We began with a 66-residue minibinder, modelled with its second and third helices lying against a mostly helical face of the target, a DUF1902 domain-containing protein from an Anaerolineae bacterium.

The target: MQSTDNGDRQQASSFPITITWETAAPVKLDYGQFHAAGNAMPQVRSFRRLSEVGELDDQLAHVRAAITAALEQILTGMQPTRAQLDEFPDEIASATLVAANARLSVTGVVLLDLTIETLSARA

The starting design: SFRAIRRIIRRLREKGSDDEVVEDIVRAVERLMKKIPKYEDNPEKAERLKKLIEIVLKIAKEELSQ

Predicted complex (target, then binder):
């Protein structure tokens, strides 16, 4: 027995508090490739705007893509050496959070937090 | 470098974007800028942090003007 007048609330209540994210392919830089993974804490700010992205799976994919694209843009712009990747771990996460939220600004989701658990150069 | 950062912040505020989103971004960038003096003994590292800040602001400016 379910109320049809709560459809948006039901979809919103199933949106996860914490998501994981991971770069899908090695990110190619001048000094090598890197891989990154971590988590984030999304918050729905507009259920109407979020529903325009698609269903839950589409919404989650969109948020994850905003995070990974933001990190890739930042590292592509910085072109860090392997040694430099470890210089600013918190600052790269903060910068990624900011850039991802700019990408998400019209989507109805904001990230409250973002953690990079793995950021490593690959051979 | 600080002038470029402040100019981008000013332009973000002028674009008519969502004021809450813009101010959250500015606040986060200001927290990053406060870390720059920690590296006064390593100017090359300080410049890399400034470059990181400039990059994120340029991304934000581009995304929010859409």
């Amino acid at each position: 027995m379910q109320s049809t007048d709560n459809g948006d609330r039901q979809q919103a209540s199933s949106f996860p508090i914490t998501i994981t994210w991971e770069t899908a392919a090695p990110v190619k830089l001048d000094y090598g490739q890197f891989h990154a993974a971590g988590n984030a804490m999304p918050q729905v700010r507009s259920f109407r705007r979020l529903s325009e992205v698609g269903e839950l799976d589409d919404q989650l994919a969109h948020v994850r893509a905003a995070i990974t694209a933001a990190l890739e843009q930042i590292l592509t712009g910085m072109q860090p050496t392997r040694a430099q990747l470890d210089e600013f771990p918190d600052e790269i996460a903060s910068a990624t959070l900011v850039a991802a939220n700019a990408r998400l600004s019209v989507t109805g989701v904001v990230l409250l937090d973002l953690t990079i658990e793995t950021l490593s150069a690959r051979a | 470098s600080f002038r470029a950062i402040r100019r981008i912040i000013r332009r973000l505020r002028e674009k008519g974007s969502d004021d809450e989103v813009v101010e959250d971004i500015v606040r986060a960038v200001e927290r990053l800028m406060k870390k720059i003096p920690k590296y006064e003994d390593n100017p090359e590292k300080a410049e890399r942090l400034k470059k990181l800040i400039e990059i994120v602001l340029k991304i934000a400016k581009e995304e929010l003007s859409q």

The binder's Leu32, Leu49, Leu52, Ile55, Val56 and Ile59 formed a greasy strip over target residues including Met78, Phe88, Ala95 and Val98. Around it, binder Lys35, Arg48 and Glu63 made salt bridges to target Glu91, Glu87 and Arg103, respectively.

All structures and binding changes here were computed, not measured. Each trial started from the best design so far, the parent sequence.

## Trial 1: Arg48

Lysine in place of Arg48, in the third helix, was expected to reduce affinity. Lysine reached the backbone of target Met78 and Gln79 but gave up the salt bridge to Glu87. Positive charge alone apparently could not reproduce arginine's fit.

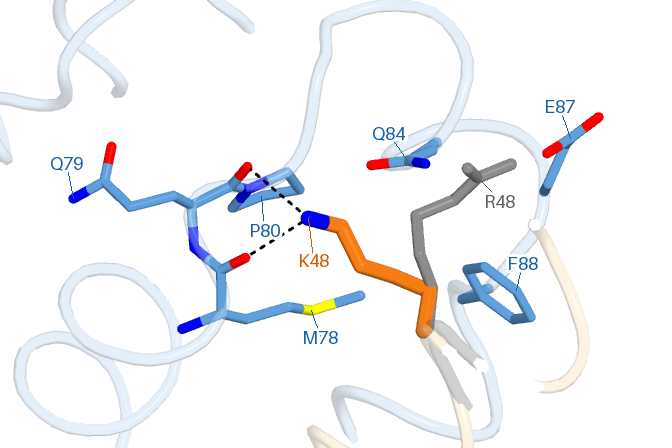
Lysine (orange) in place of Arg48 (gray), with target residues including Met78, Glu87 and Phe88 in blue. The close-ups each come from a single predicted structure, whose polar contacts are dashed; the text goes by what most predictions agree on, which may be fewer bonds.

## Trial 2: Lys35

Phenylalanine in place of Lys35, in the second helix, came out behind in the prediction. The ring still touched target Glu91 but could not pair with its charge, which probably explains the setback.

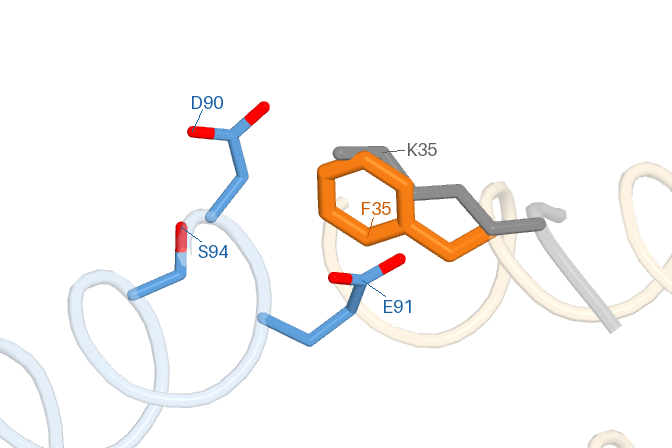
Phenylalanine in place of Lys35, beside target Asp90, Glu91 and Ser94.

## Trial 3: Leu49 and Ile59

Arginine in place of Leu49, with valine in place of Ile59, was expected to hurt. Valine preserved the contacts with target Gln73 and Ala99, whereas arginine lost leucine's hold on Phe88 and Glu91. That points toward position 49, although neither replacement was tested alone.

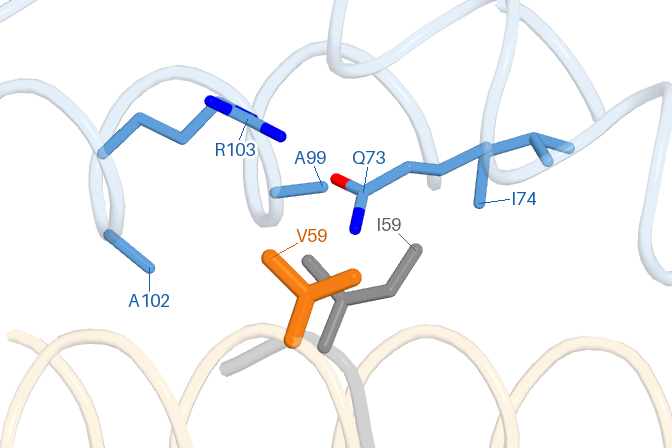
Valine in place of Ile59, near target Gln73 and Ala99.

## Trial 4: Lys51 and Ala60

Serine in place of Lys51 and methionine in place of Ala60 left predicted affinity about the same. Serine dropped a hydrogen bond to the backbone of target Gly77, while methionine reached Val98 and Ala102, where alanine had only grazed the latter. A loss and a gain may have cancelled.

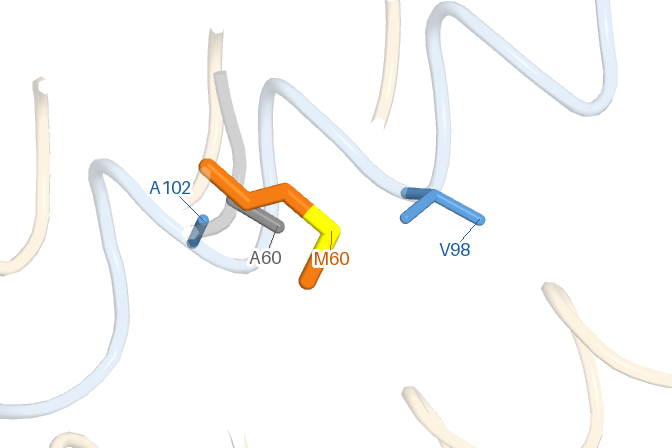
Methionine in place of Ala60, with target Val98 and Ala102.

## Trial 5: Asp24

Threonine in place of Asp24, in the second helix, was expected to enhance affinity. Aspartate had no steady partner, but threonine settled against target Val110, a nonpolar surface plausibly better suited to a methyl group than to a charge. The preceding binder loop also engaged, with Ser17 hydrogen-bonding to the backbone of target Ser105 and Asp18 pairing with target Arg45. This became the parent sequence.

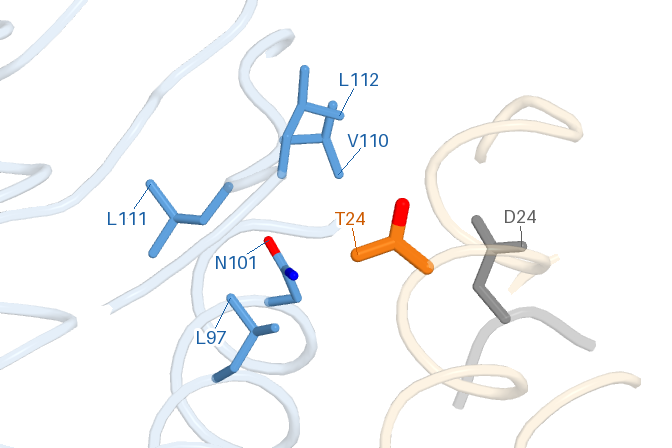
Threonine in place of Asp24, near target Leu97, Asn101 and Val110.

## Trial 6: Tyr39

With leucine in place of Tyr39, the design came out far behind in the prediction. Tyrosine had rested on target Phe88 and hydrogen-bonded to Glu91. Leucine, lacking both ring and hydroxyl, only brushed Phe88, and the new loop bonds disappeared too.

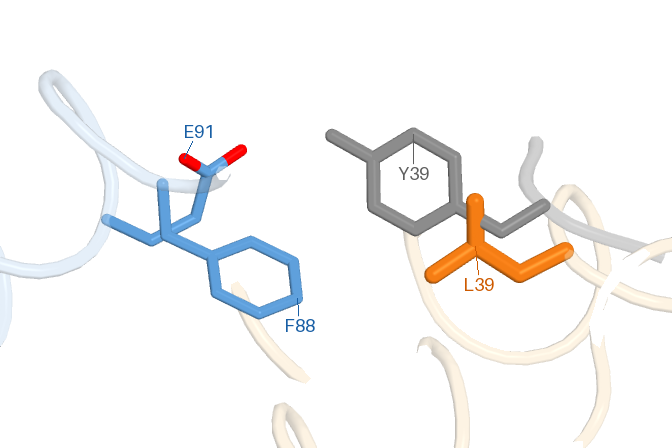
Leucine in place of Tyr39, beside target Phe88 and Glu91.

## Trial 7: Ile25 and Leu49

Glutamate in place of Ile25, plus alanine in place of Leu49, was expected to reduce affinity sharply. Position 25 moved from target Asn101 to Val98, putting a charge against a nonpolar side chain, while alanine scarcely reached Phe88 and lost Glu91. Either could have been costly.

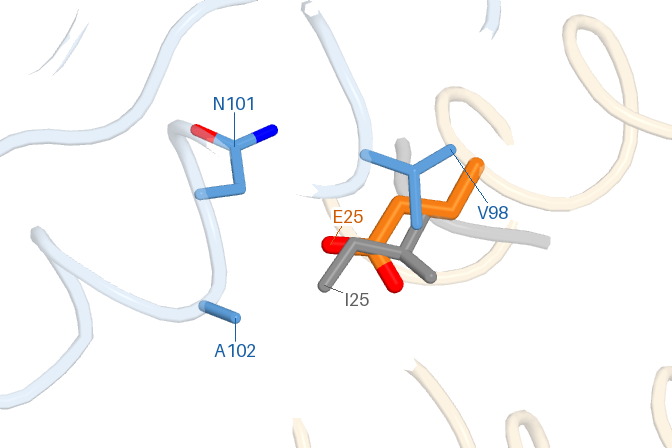
Glutamate in place of Ile25, with target Val98, Asn101 and Ala102.

## Trial 8: Asp18

Glutamate in place of Asp18, in the loop, was expected to hurt badly. The charge was unchanged, yet the salt bridge to target Arg45 passed to binder Glu20, and binder Ser17 lost its bond to target Ser105. The extra methylene may have been too much for this loop's geometry.

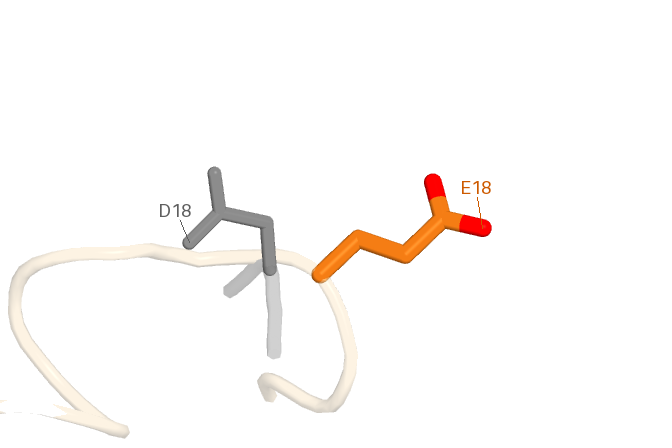
Glutamate in place of Asp18, with the old binder laid onto the new pose and no target residue close enough to draw.

## Trial 9: Leu32 and Tyr39

Phenylalanine in place of Leu32 and tryptophan in place of Tyr39 together came out far behind in the prediction. Phenylalanine kept leucine's target neighbours, Glu91, Ser94 and Ala95. Tryptophan stayed on Phe88 but lost the hydrogen bond to Glu91, and the loop's bonds to the target broke. Either larger side chain might have disturbed how the second helix sat.

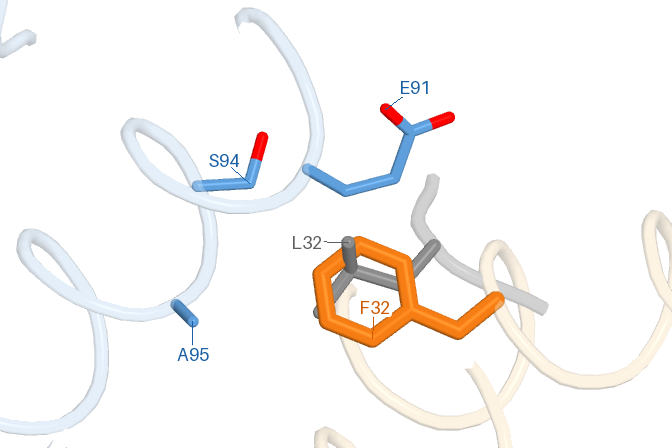
Phenylalanine in place of Leu32, beside target Glu91, Ser94 and Ala95.

## Trial 10: Ile25

Alanine in place of Ile25 made little difference to the prediction. The binder shifted, and alanine met target Val98 instead of Asn101. The loop's bonds were lost, but binder Glu20 paired with target Arg45 and binder Val21 found target Asn101 and Ala102, perhaps in compensation. The parent sequence stayed as it was.

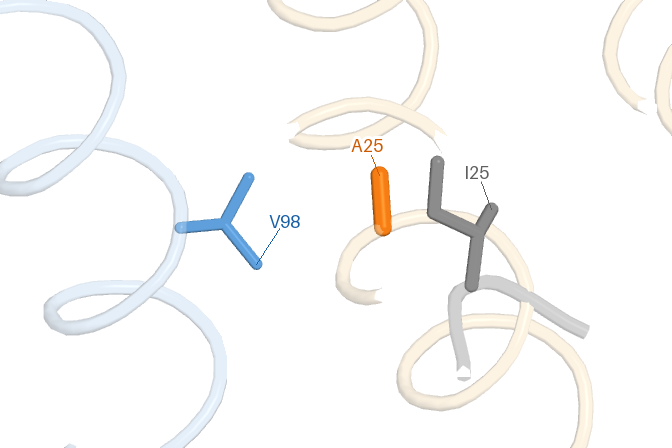
Alanine in place of Ile25 near target Val98, with the old binder laid onto the new pose.

## Trial 11: Glu44 and Ala60

Serine in place of Glu44, with valine in place of Ala60, came out ahead in the prediction. Both lay in the third helix, but position 44 had no steady target contact before or after. Valine nestled against target Val98 and Ala102, which alanine had hardly reached. Filling that space seems the likelier cause, though the pair was not separated. Both replacements entered the parent sequence.

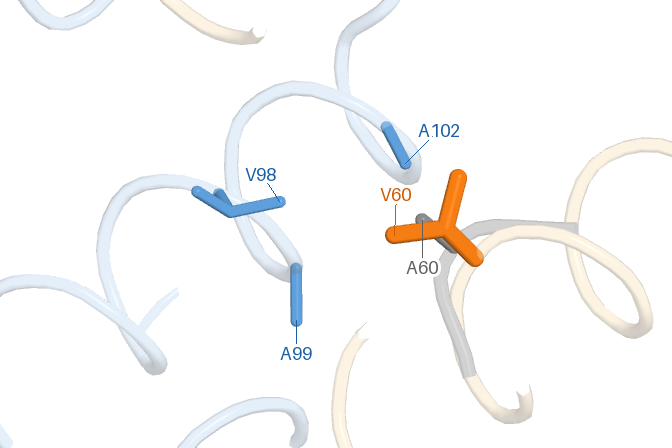
Valine in place of Ala60, with target Val98, Ala99 and Ala102.

## Trial 12: Lys15 and Leu32

Histidine in place of Lys15, in the first helix, and phenylalanine in place of Leu32 were expected to reduce affinity greatly. Position 15 still only skimmed target Ser105 and Val106, and position 32 kept its partners, so those contacts did not explain the drop. Phenylalanine here had now featured in two large predicted losses, making it suspect, though never on its own.

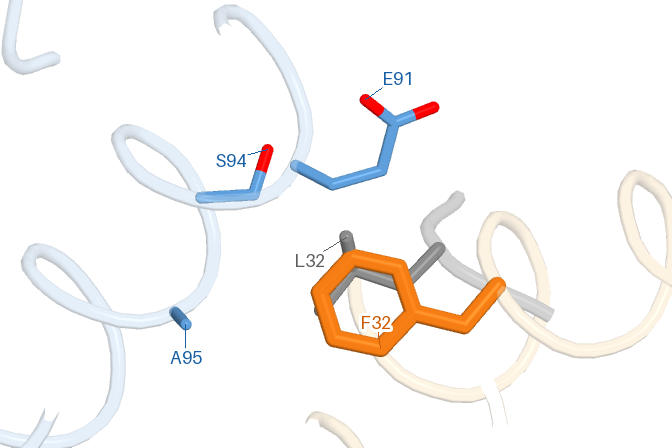
Phenylalanine in place of Leu32, with target Glu91, Ser94 and Ala95.

## Trial 13: Glu63

Glutamine in place of Glu63 came out about level in the prediction and was not kept. Both side chains lay against target Ala102 and Arg103. The original salt bridge had already gone in trial 11, so the charge probably had little left to offer.

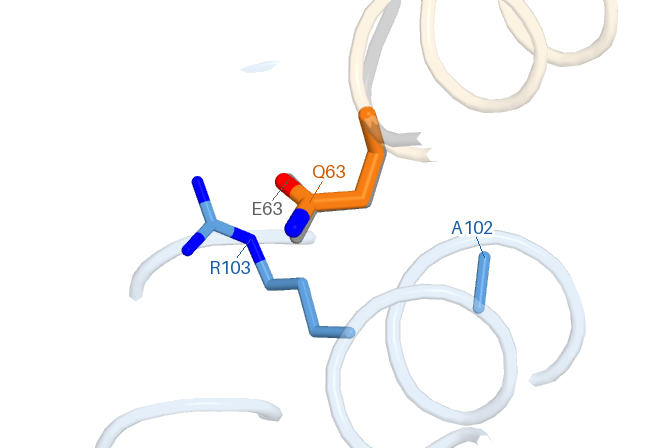
Glutamine in place of Glu63, beside target Ala102 and Arg103.

## Trial 14: Asp18 and Val60

Glutamate in place of Asp18, combined with alanine in place of Val60, was expected to hurt severely. Glutamate again let go of target Arg45, and alanine surrendered most of the contact with Val98 and Ala102. The loop replacement had fared very poorly alone, so we could not read valine's worth from this result.

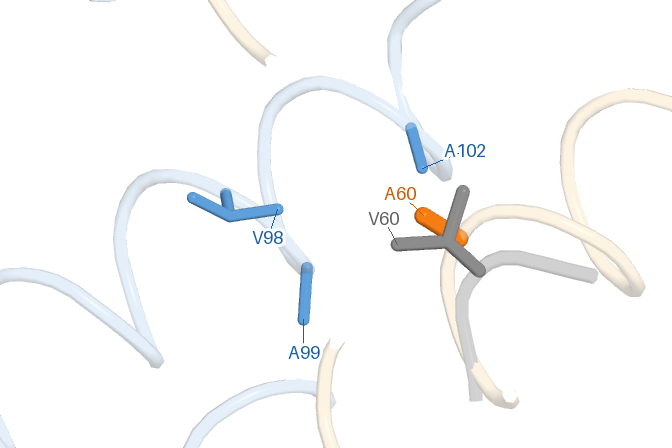
Alanine in place of Val60, near target Val98, Ala99 and Ala102.

## Trial 15: Arg48

With glutamine in place of Arg48, predicted affinity hardly moved, and arginine stayed. Glutamine kept contact with target Phe88 but lost Gln84 and the salt bridge to Glu87. That bridge therefore looked dispensable here, and its loss may not have been the whole story for lysine in trial 1.

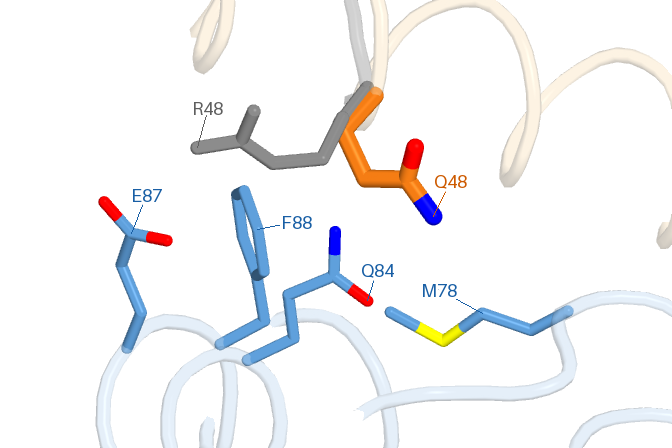
Glutamine in place of Arg48, with target Gln84, Glu87 and Phe88.

## Trial 16: Ala28 and Ile59

Asparagine in place of Ala28 and phenylalanine in place of Ile59 were expected neither to help nor to hurt. Position 28 remained at the fringe of target Ser94, Leu97 and Val98. Phenylalanine kept Gln73 and traded Ile74 for Ala99 and Arg103, suggesting room for a ring there. Neither replacement was carried forward.

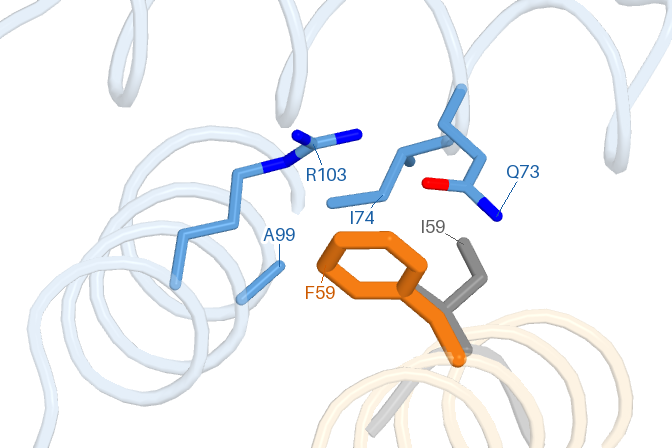
Phenylalanine in place of Ile59, beside target Gln73, Ile74, Ala99 and Arg103.

## The resulting design

The best design came from trial 11, carrying threonine in place of Asp24, serine in place of Glu44 and valine in place of Ala60. It came out far ahead of the start in the prediction, with a confidently modelled interface.

Its sequence: SFRAIRRIIRRLREKGSDDEVVETIVRAVERLMKKIPKYEDNPSKAERLKKLIEIVLKIVKEELSQ

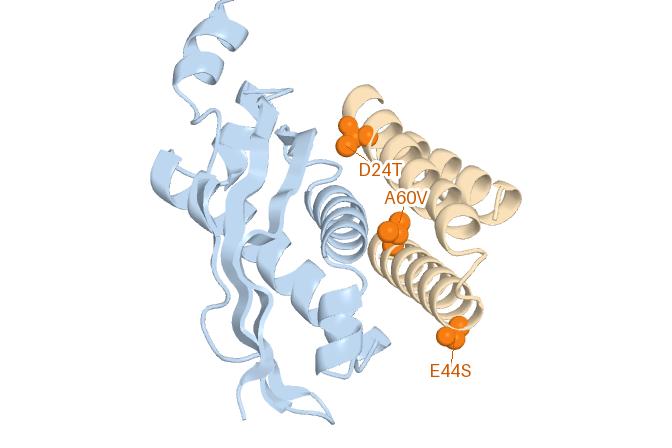
The whole final complex, with the target pale blue, the binder pale orange and the side chains that differ from the start as orange spheres.

So what did this target want? The predictions favored a nonpolar core of binder Leu32, Leu49, Leu52, Ile55, Val56 and Ile59, apparently extended by valine at 60 against target Val98 and Ala102. They preferred threonine to aspartate at binder position 24, near target Leu97 and Val110. They also favored specific polar partners: binder Lys35 and Tyr39 for target Glu91, and the short Asp18 for target Arg45. Binder positions 48 and 63 each tolerated glutamine, and 25 tolerated alanine.

On the binder, the predictions argued against glutamate at 18, phenylalanine at 35, leucine at 39 and lysine at 48. Less certainly, because the evidence came from paired replacements, they discouraged a negative charge at 25, bulkier side chains at 32 and 39, and giving up the leucine at 49.